# Substitutions in a minibinder against bacterial transketolase

The target, the N-terminal section of a bacterial transketolase: MADKKLVKKLDKDALEIRLKLLKLCEQTLIHVGGDLSVADLMTVIWQYAIRYDIKNPHWEERDRFILSKGHASAVTSFCQAMKGCYTYDEIYREYCTDNGRFAMHSCNLLNPYVDVSTGSLGHGLPVATGIAQGLRLKGNLQSRVYVVMGDGELNEGTMWEAVAVARQYKLGNIVGFVDCNHMSFDGRSKDVLDMGNLADKFRLYGWHAIEADGHDIGALIDVLDELPGPESKVPVVIVADTIKGRGVGFMENSAAWHAGKIDCESRKKAEQELIAAFEQKWGGQ

The starting design, an 86-residue minibinder: GLMEELKKFMDKVEEELKRIQEEGDIEKLKELIKKAALSIVMMILDITKNAKDEEDYDYLMYLAEQHGKLAAFFDFLEDEEERENQ

This is the structural model for those sequences.
Amino acid sequence: MADKKLVKKLDKDALEIRLKLLKLCEQTLIHVGGDLSVADLMTVIWQYAIRYDIKNPHWEERDRFILSKGHASAVTSFCQAMKGCYTYDEIYREYCTDNGRFAMHSCNLLNPYVDVSTGSLGHGLPVATGIAQGLRLKGNLQSRVYVVMGDGELNEGTMWEAVAVARQYKLGNIVGFVDCNHMSFDGRSKDVLDMGNLADKFRLYGWHAIEADGHDIGALIDVLDELPGPESKVPVVIVADTIKGRGVGFMENSAAWHAGKIDCESRKKAEQELIAAFEQKWGGQ
Amino acid sequence: GLMEELKKFMDKVEEELKRIQEEGDIEKLKELIKKAALSIVMMILDITKNAKDEEDYDYLMYLAEQHGKLAAFFDFLEDEEERENQ
Repeated sequence: MADKKLVKKLDKDALEIRLKLLKLCEQTLIHVGGDLSVADLMTVIWQYAIRYDIKNPHWEERDRFILSKGHASAVTSFCQAMKGCYTYDEIYREYCTDNGRFAMHSCNLLNPYVDVSTGSLGHGLPVATGIAQGLRLKGNLQSRVYVVMGDGELNEGTMWEAVAVARQYKLGNIVGFVDCNHMSFDGRSKDVLDMGNLADKFRLYGWHAIEADGHDIGALIDVLDELPGPESKVPVVIVADTIKGRGVGFMENSAAWHAGKIDCESRKKAEQELIAAFEQKWGGQ
Repeated sequence: GLMEELKKFMDKVEEELKRIQEEGDIEKLKELIKKAALSIVMMILDITKNAKDEEDYDYLMYLAEQHGKLAAFFDFLEDEEERENQ
């Protein structure tokens, strides 16, 4: 079981990430629902699991990070800034500049710790599979390839071809995360894959699939601690059950808050709610 | 070699994207981006299956980077439509 001090620290980190997302959401339109759903996963990846050297961003043994959840660039950038890759001010400035429409372009140029972003095109597993194989060909048995995906991506045939290739070539250096928030752009879909069904599909392809509460940081740490090393011959996917808009009551499971900009009063109400929930979990115990 | 062929492929994609962009047909532009991205994915998978040495890592990273540039352009076009509709 994960250490309580560590879990509290990472819960606090995730709170800070959500507060920074809300501040950005007041400045400009962002895909806030999706950013909030993945905030705990992203916090655990960037503050706990990933091996990077911010002073040497091209370190050959670094873990690779692939962002395939198309609208999660803001949460990713804030997690990287918390790790020291960027300043928070650089993020707020770039999203608010006359070149704001190039913010996602400049993420790769200003953020060497994001090896690939697939945007909304959603080809994360094919790219991860190629990178994982390439690392093995270089004799690298130490680097993992982390890929964060939305659940909608898994309806594409090329994803399942990549799943088969990764299994065939025994690419146990892949650690995938599926953010299963069960919401489409148009609202809740009756055809949304349940978490057990999706994990079972990966298991049929010979992957190590793990179902997790994507908002339980302690459980996420336990899952990651129990993984075999990157030299493993079995690729891993964590199918994470999440809530779109998690942490902000008026945004949770709301199609209206897939994307948006909040006013100052809504931001303050949301911040108070987030802080109160953290204090209720940790302050009374 | 293979890197030169990959760069020639990308040059052709970029040339056609520029031509369509000058025509102002946003839907055709998005369609070409999707087709090019899918071609890149298929090349990545093919190289992965046939990979034999360290140069294949360089090819895979080049293609991943080009996919990222296409994705960013696609997202820019999607974001512009979203702003116009709000």

## The site

Binder helices 2 and 3 lay across a largely nonpolar helical surface of the target, spanning P126 to K138 and T158 to Y169. Helix 3 continued onto the target loop from T118 to H123. All structures and binding changes here were computed by a model, and none was measured. Each candidate was compared with the baseline, the best design up to that point.

## The connecting loop and its flanking helices

Of the baseline and the A51V/L70P candidate, the better predicted binder was the baseline, by a wide margin. Binder A51, in the loop between the helices, had rested on target L137, while L70 in helix 3 only grazed target L121. The candidate could not be placed confidently on the target. Losing leucine, here to helix-breaking proline, may have disturbed the binder's own structure, but neither substitution was tested alone.

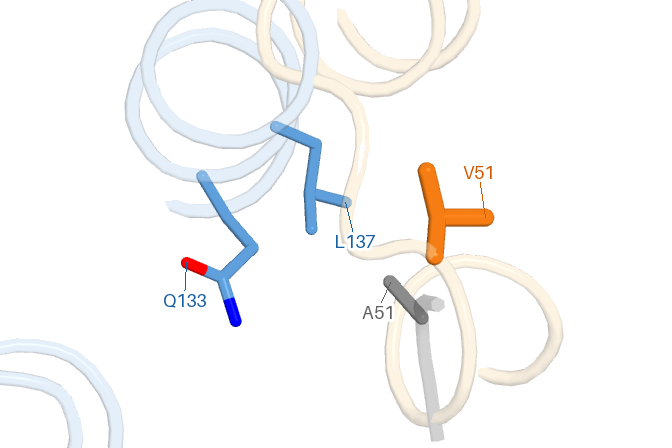
A51V near target Q133 and L137, with the candidate overlaid on the baseline's pose, the old side chain gray, the new one orange and target residues blue. Throughout, dashed lines are the polar contacts of just the one model drawn; the text follows the consensus of the predictions, so the two can differ.

Given L45K/Y57K, the binder was predicted to bind far worse. In helix 2, L45 had packed against target P126, E161 and A162. Lysine traded that packing for a salt bridge to E161, while binder K49 lost its own bridge to that residue. In helix 3, K57 gave up tyrosine's hydrogen bond to target R64 and its contact with L135, and put positive charge near target R64 and K138. Lost packing and repulsion probably both contributed.

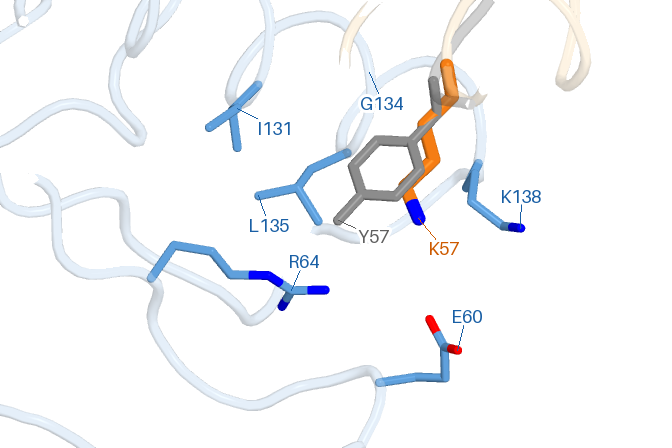
Y57K with target R64, G134, L135 and K138.

With M42K/K52F, the binder was expected to bind less tightly. M42 in helix 2 had brushed target T158 and E161, and lysine made no lasting contact. Loop position 52 only skimmed target L137, whether as lysine or phenylalanine. These small contact changes did not explain the loss.

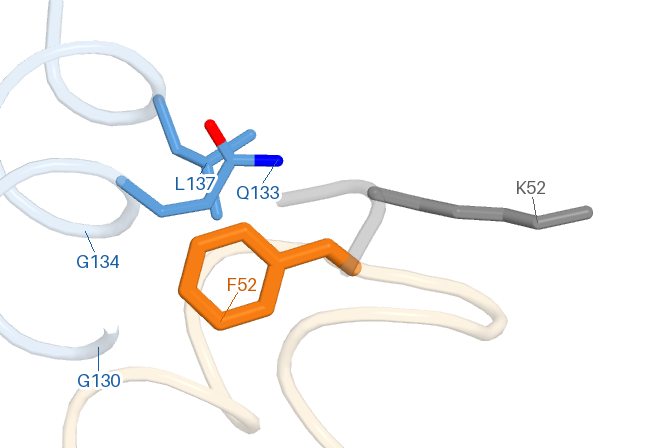
K52F near target Q133, G134 and L137.

L45E, on its own, impaired predicted binding. Glutamate lost leucine's contacts with target P126 and A162 and sat against the like charge of E161. Binder T48 gained a contact with target T129 but lost its backbone hydrogen bond to Q133. Since candidates with either charge at 45 had fared poorly, the position seemed to need nonpolar packing.

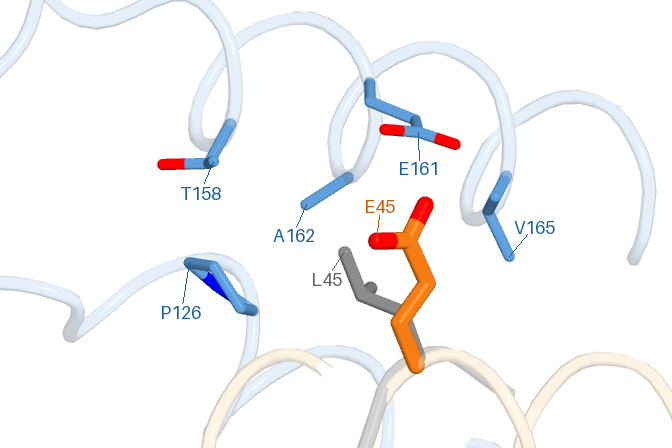
L45E with target P126, E161, A162 and V165.

## Along helix 3

The D56E/K69L candidate looked neither better nor worse than the baseline in the model. Binder position 56 stayed at the fringe of target L137 with either acidic side chain. K69 had no stable partner, and leucine scarcely reached target L109. Both helix 3 positions appeared peripheral, and the baseline was kept.

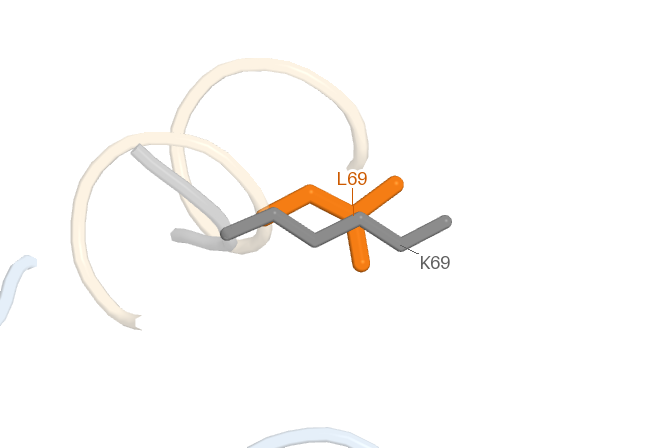
K69L, with no target residue near enough to be drawn.

Modeling suggested that, upon I33F/D75S, the binder roughly retained its affinity. In helix 2, phenylalanine lost the faint contact I33 had made with target L121. In helix 3, serine preserved aspartate's hydrogen bonds to target S120, including its backbone, and packed on H105 in place of G119. Hydrogen bonding therefore seemed to matter more than charge at 75. Neither substitution was carried forward.

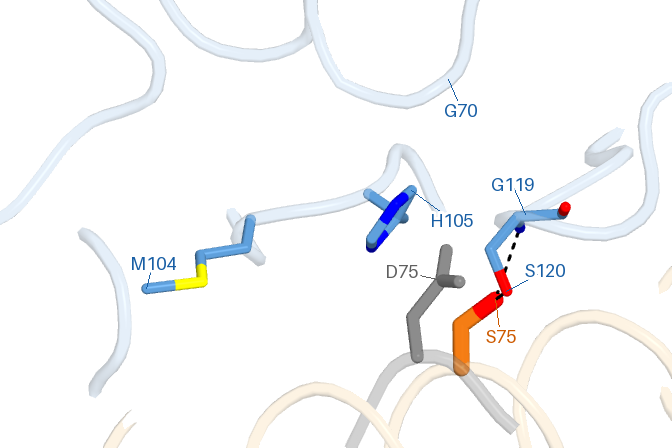
D75S with target H105, G119 and S120.

Between the baseline and the A64H candidate, the baseline was by far the better predicted binder. Binder A64 had sat just within reach of target V116 and V127. Histidine pressed on target V127, G130 and I131, but binder M61 came off I131, and binder H67 and A71 came off L121. The larger side chain probably propped helix 3 away from the surface, costing its neighbors more than it gained.

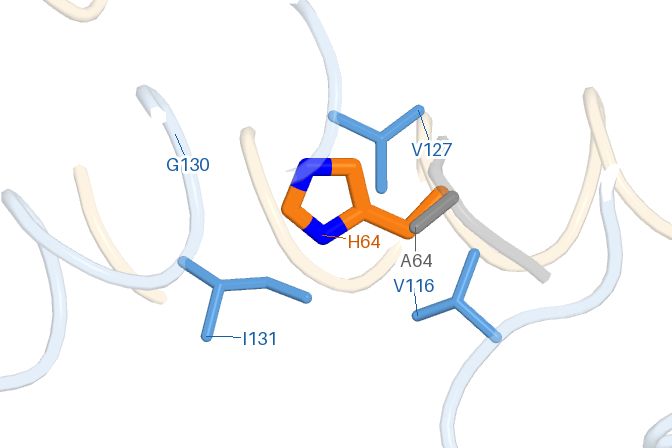
A64H with target V116, V127, G130 and I131.

If given D56E/L70A, the binder would likely bind far worse, according to the model. Both residues had made only glancing contacts, D56 with target L137 and L70 with target L121, yet no reliable pose emerged. D56E had been tolerated alongside K69L, which pointed toward L70A. With both proline and alanine at 70 accompanying a lost pose, leucine may have supported the binder's fold, something its target contacts could not show.

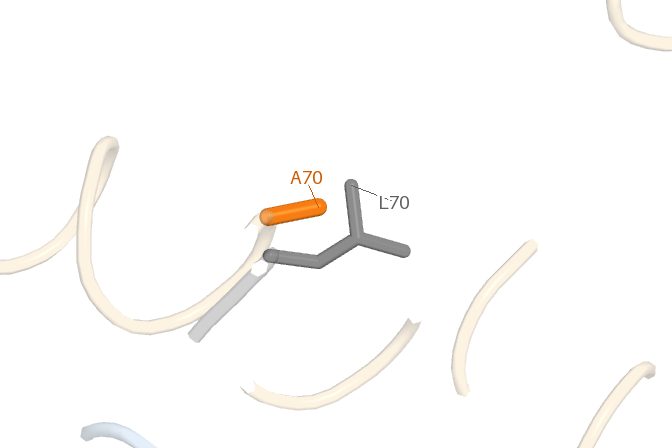
L70A, with no target residue within drawing range.

## Helix 2 against the target helices

With K34R/A37G, the binder was expected to bind more tightly. Arginine, like lysine, only brushed target L121, and glycine kept just alanine's light touch on target H123. Elsewhere, binder A51 and L60 gained packing on target Q133 and F74 on S120, while D75 left G119. The helices may have settled differently, but the local contacts did not explain the gain or single out either substitution. The pair entered the baseline.

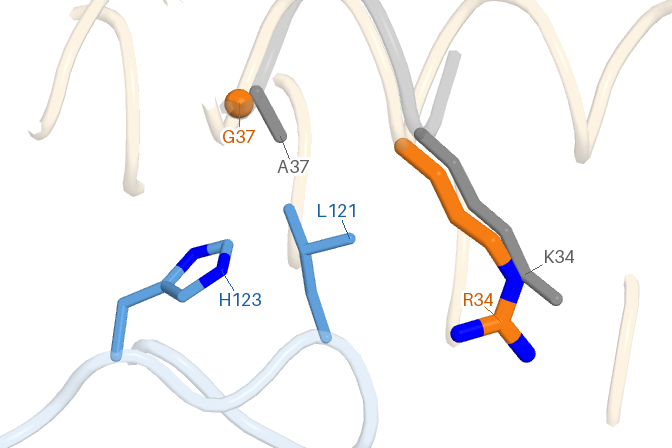
K34R and A37G near target L121 and H123.

T48V improved predicted binding. Threonine in helix 2 had packed on target Q133 and V165. Valine kept this packing and the backbone hydrogen bond to Q133, and added target T129 and Y169, while binder L38 gained a contact with T158. Valine has threonine's shape with a methyl in place of the hydroxyl, which probably suited this largely nonpolar patch. T48V joined K34R/A37G in the baseline.

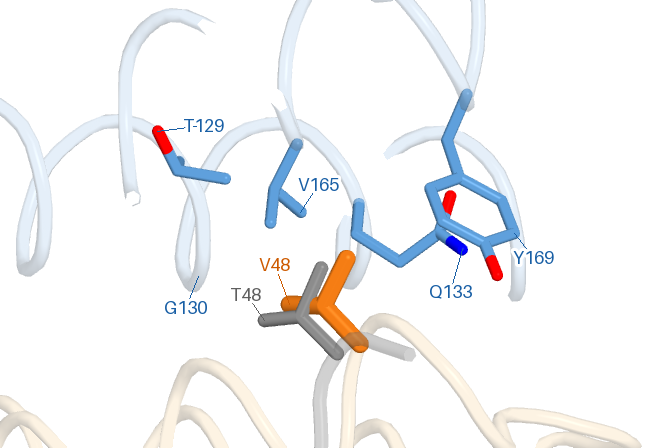
T48V with target T129, Q133, V165 and Y169.

The L45T/F74S candidate looked like a worse binder than the baseline in the model. Binder L45 now spanned target P126, T129, E161, A162 and V165, of which threonine reached only E161. In helix 3, F74 had covered target S120 and L121, whereas serine hardly met S120. Each substitution removed nonpolar bulk, and their shares of the loss could not be separated.

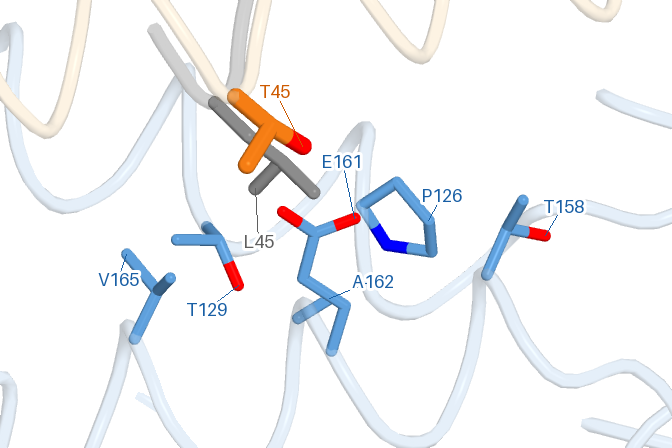
L45T with target P126, T129, E161, A162 and V165.

## Helix 3 and the target loops

Modeling suggested that, upon A64M/D79W, the binder lost affinity. Methionine extended position 64 from target I131 to V127 and G130, but binder I44 and H67 lost their hold on V127, recalling the apparent crowding by histidine. Farther along helix 3, tryptophan kept the packing on target M104 and added R101, but gave up D79's hydrogen bond to H105. Either change could have been responsible.

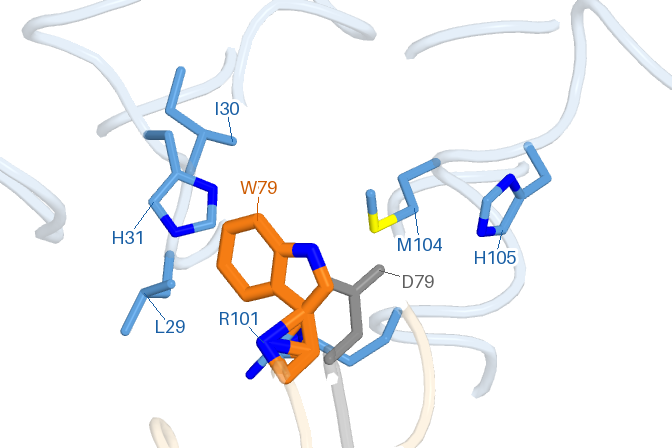
D79W with target R101, M104 and H105.

Of the baseline and the F74Y candidate, neither was clearly the better predicted binder. Tyrosine packed on target S120 and L121 as phenylalanine had, and its hydroxyl found no hydrogen bond to the target. The aromatic ring appeared to be what counted, and F74 was retained.

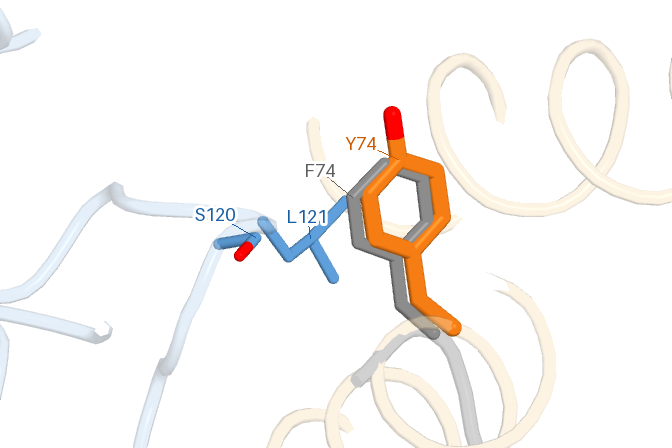
F74Y with target S120 and L121.

## The surface around target P126

Given V41S/L45H, the binder was predicted to bind worse. In helix 2, serine stayed on target P126 and replaced valine's packing on H123 with a hydrogen bond. Histidine kept most of leucine's contacts and hydrogen-bonded to target E161. However, binder H67 lost its hydrogen bond to target H123, and K49 lost its packing on V165 and its backbone bond to Y169. The new polar contacts apparently did not repay the loss of existing bonds and nonpolar character.

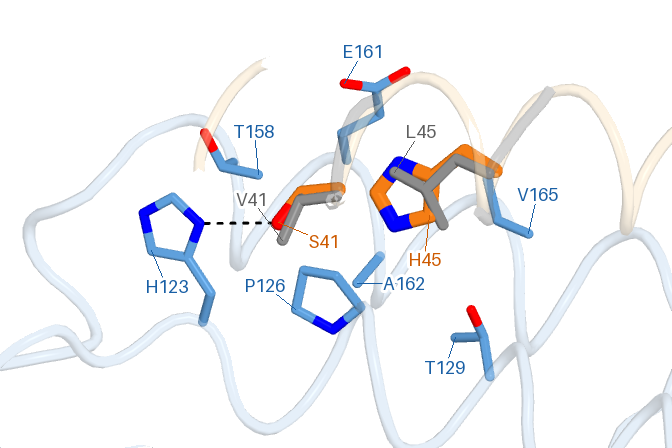
V41S and L45H with target H123, P126, E161 and V165.

## The whole interface

The best design overall carried K34R/A37G/T48V. It was predicted to bind better than the starting design, with a confidently modeled interface.

Its sequence: GLMEELKKFMDKVEEELKRIQEEGDIEKLKELIRKAGLSIVMMILDIVKNAKDEEDYDYLMYLAEQHGKLAAFFDFLEDEEERENQ

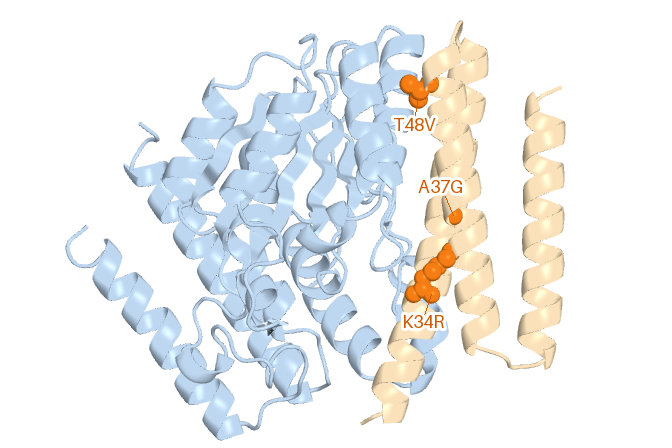
The final complex, with the target pale blue, the binder pale orange and the side chains that differ from the start as orange spheres.

The predictions favored a nonpolar face on binder helix 2, with V41 on target H123 and P126, I44 on V127, L45 between P126 and V165, and V48 against T129, V165 and Y169. Beside it, binder K49 supplied a salt bridge to target E161. The R34/G37 pair was also favored, for reasons that remained unclear.

On helix 3, the predictions favored tyrosine over lysine at 57 near target K138, a small residue at 64, leucine at 70 and an aromatic ring at 74 over target L121. Polar side chains fitted where they had partners: binder H67 with target H123, aspartate or serine at 75 with S120, and D79 with H105. Several of these preferences rested on paired substitutions and were correspondingly tentative. The changes to avoid, by these predictions, were charged or polar residues at 45, added bulk at 64, and proline or alanine at 70.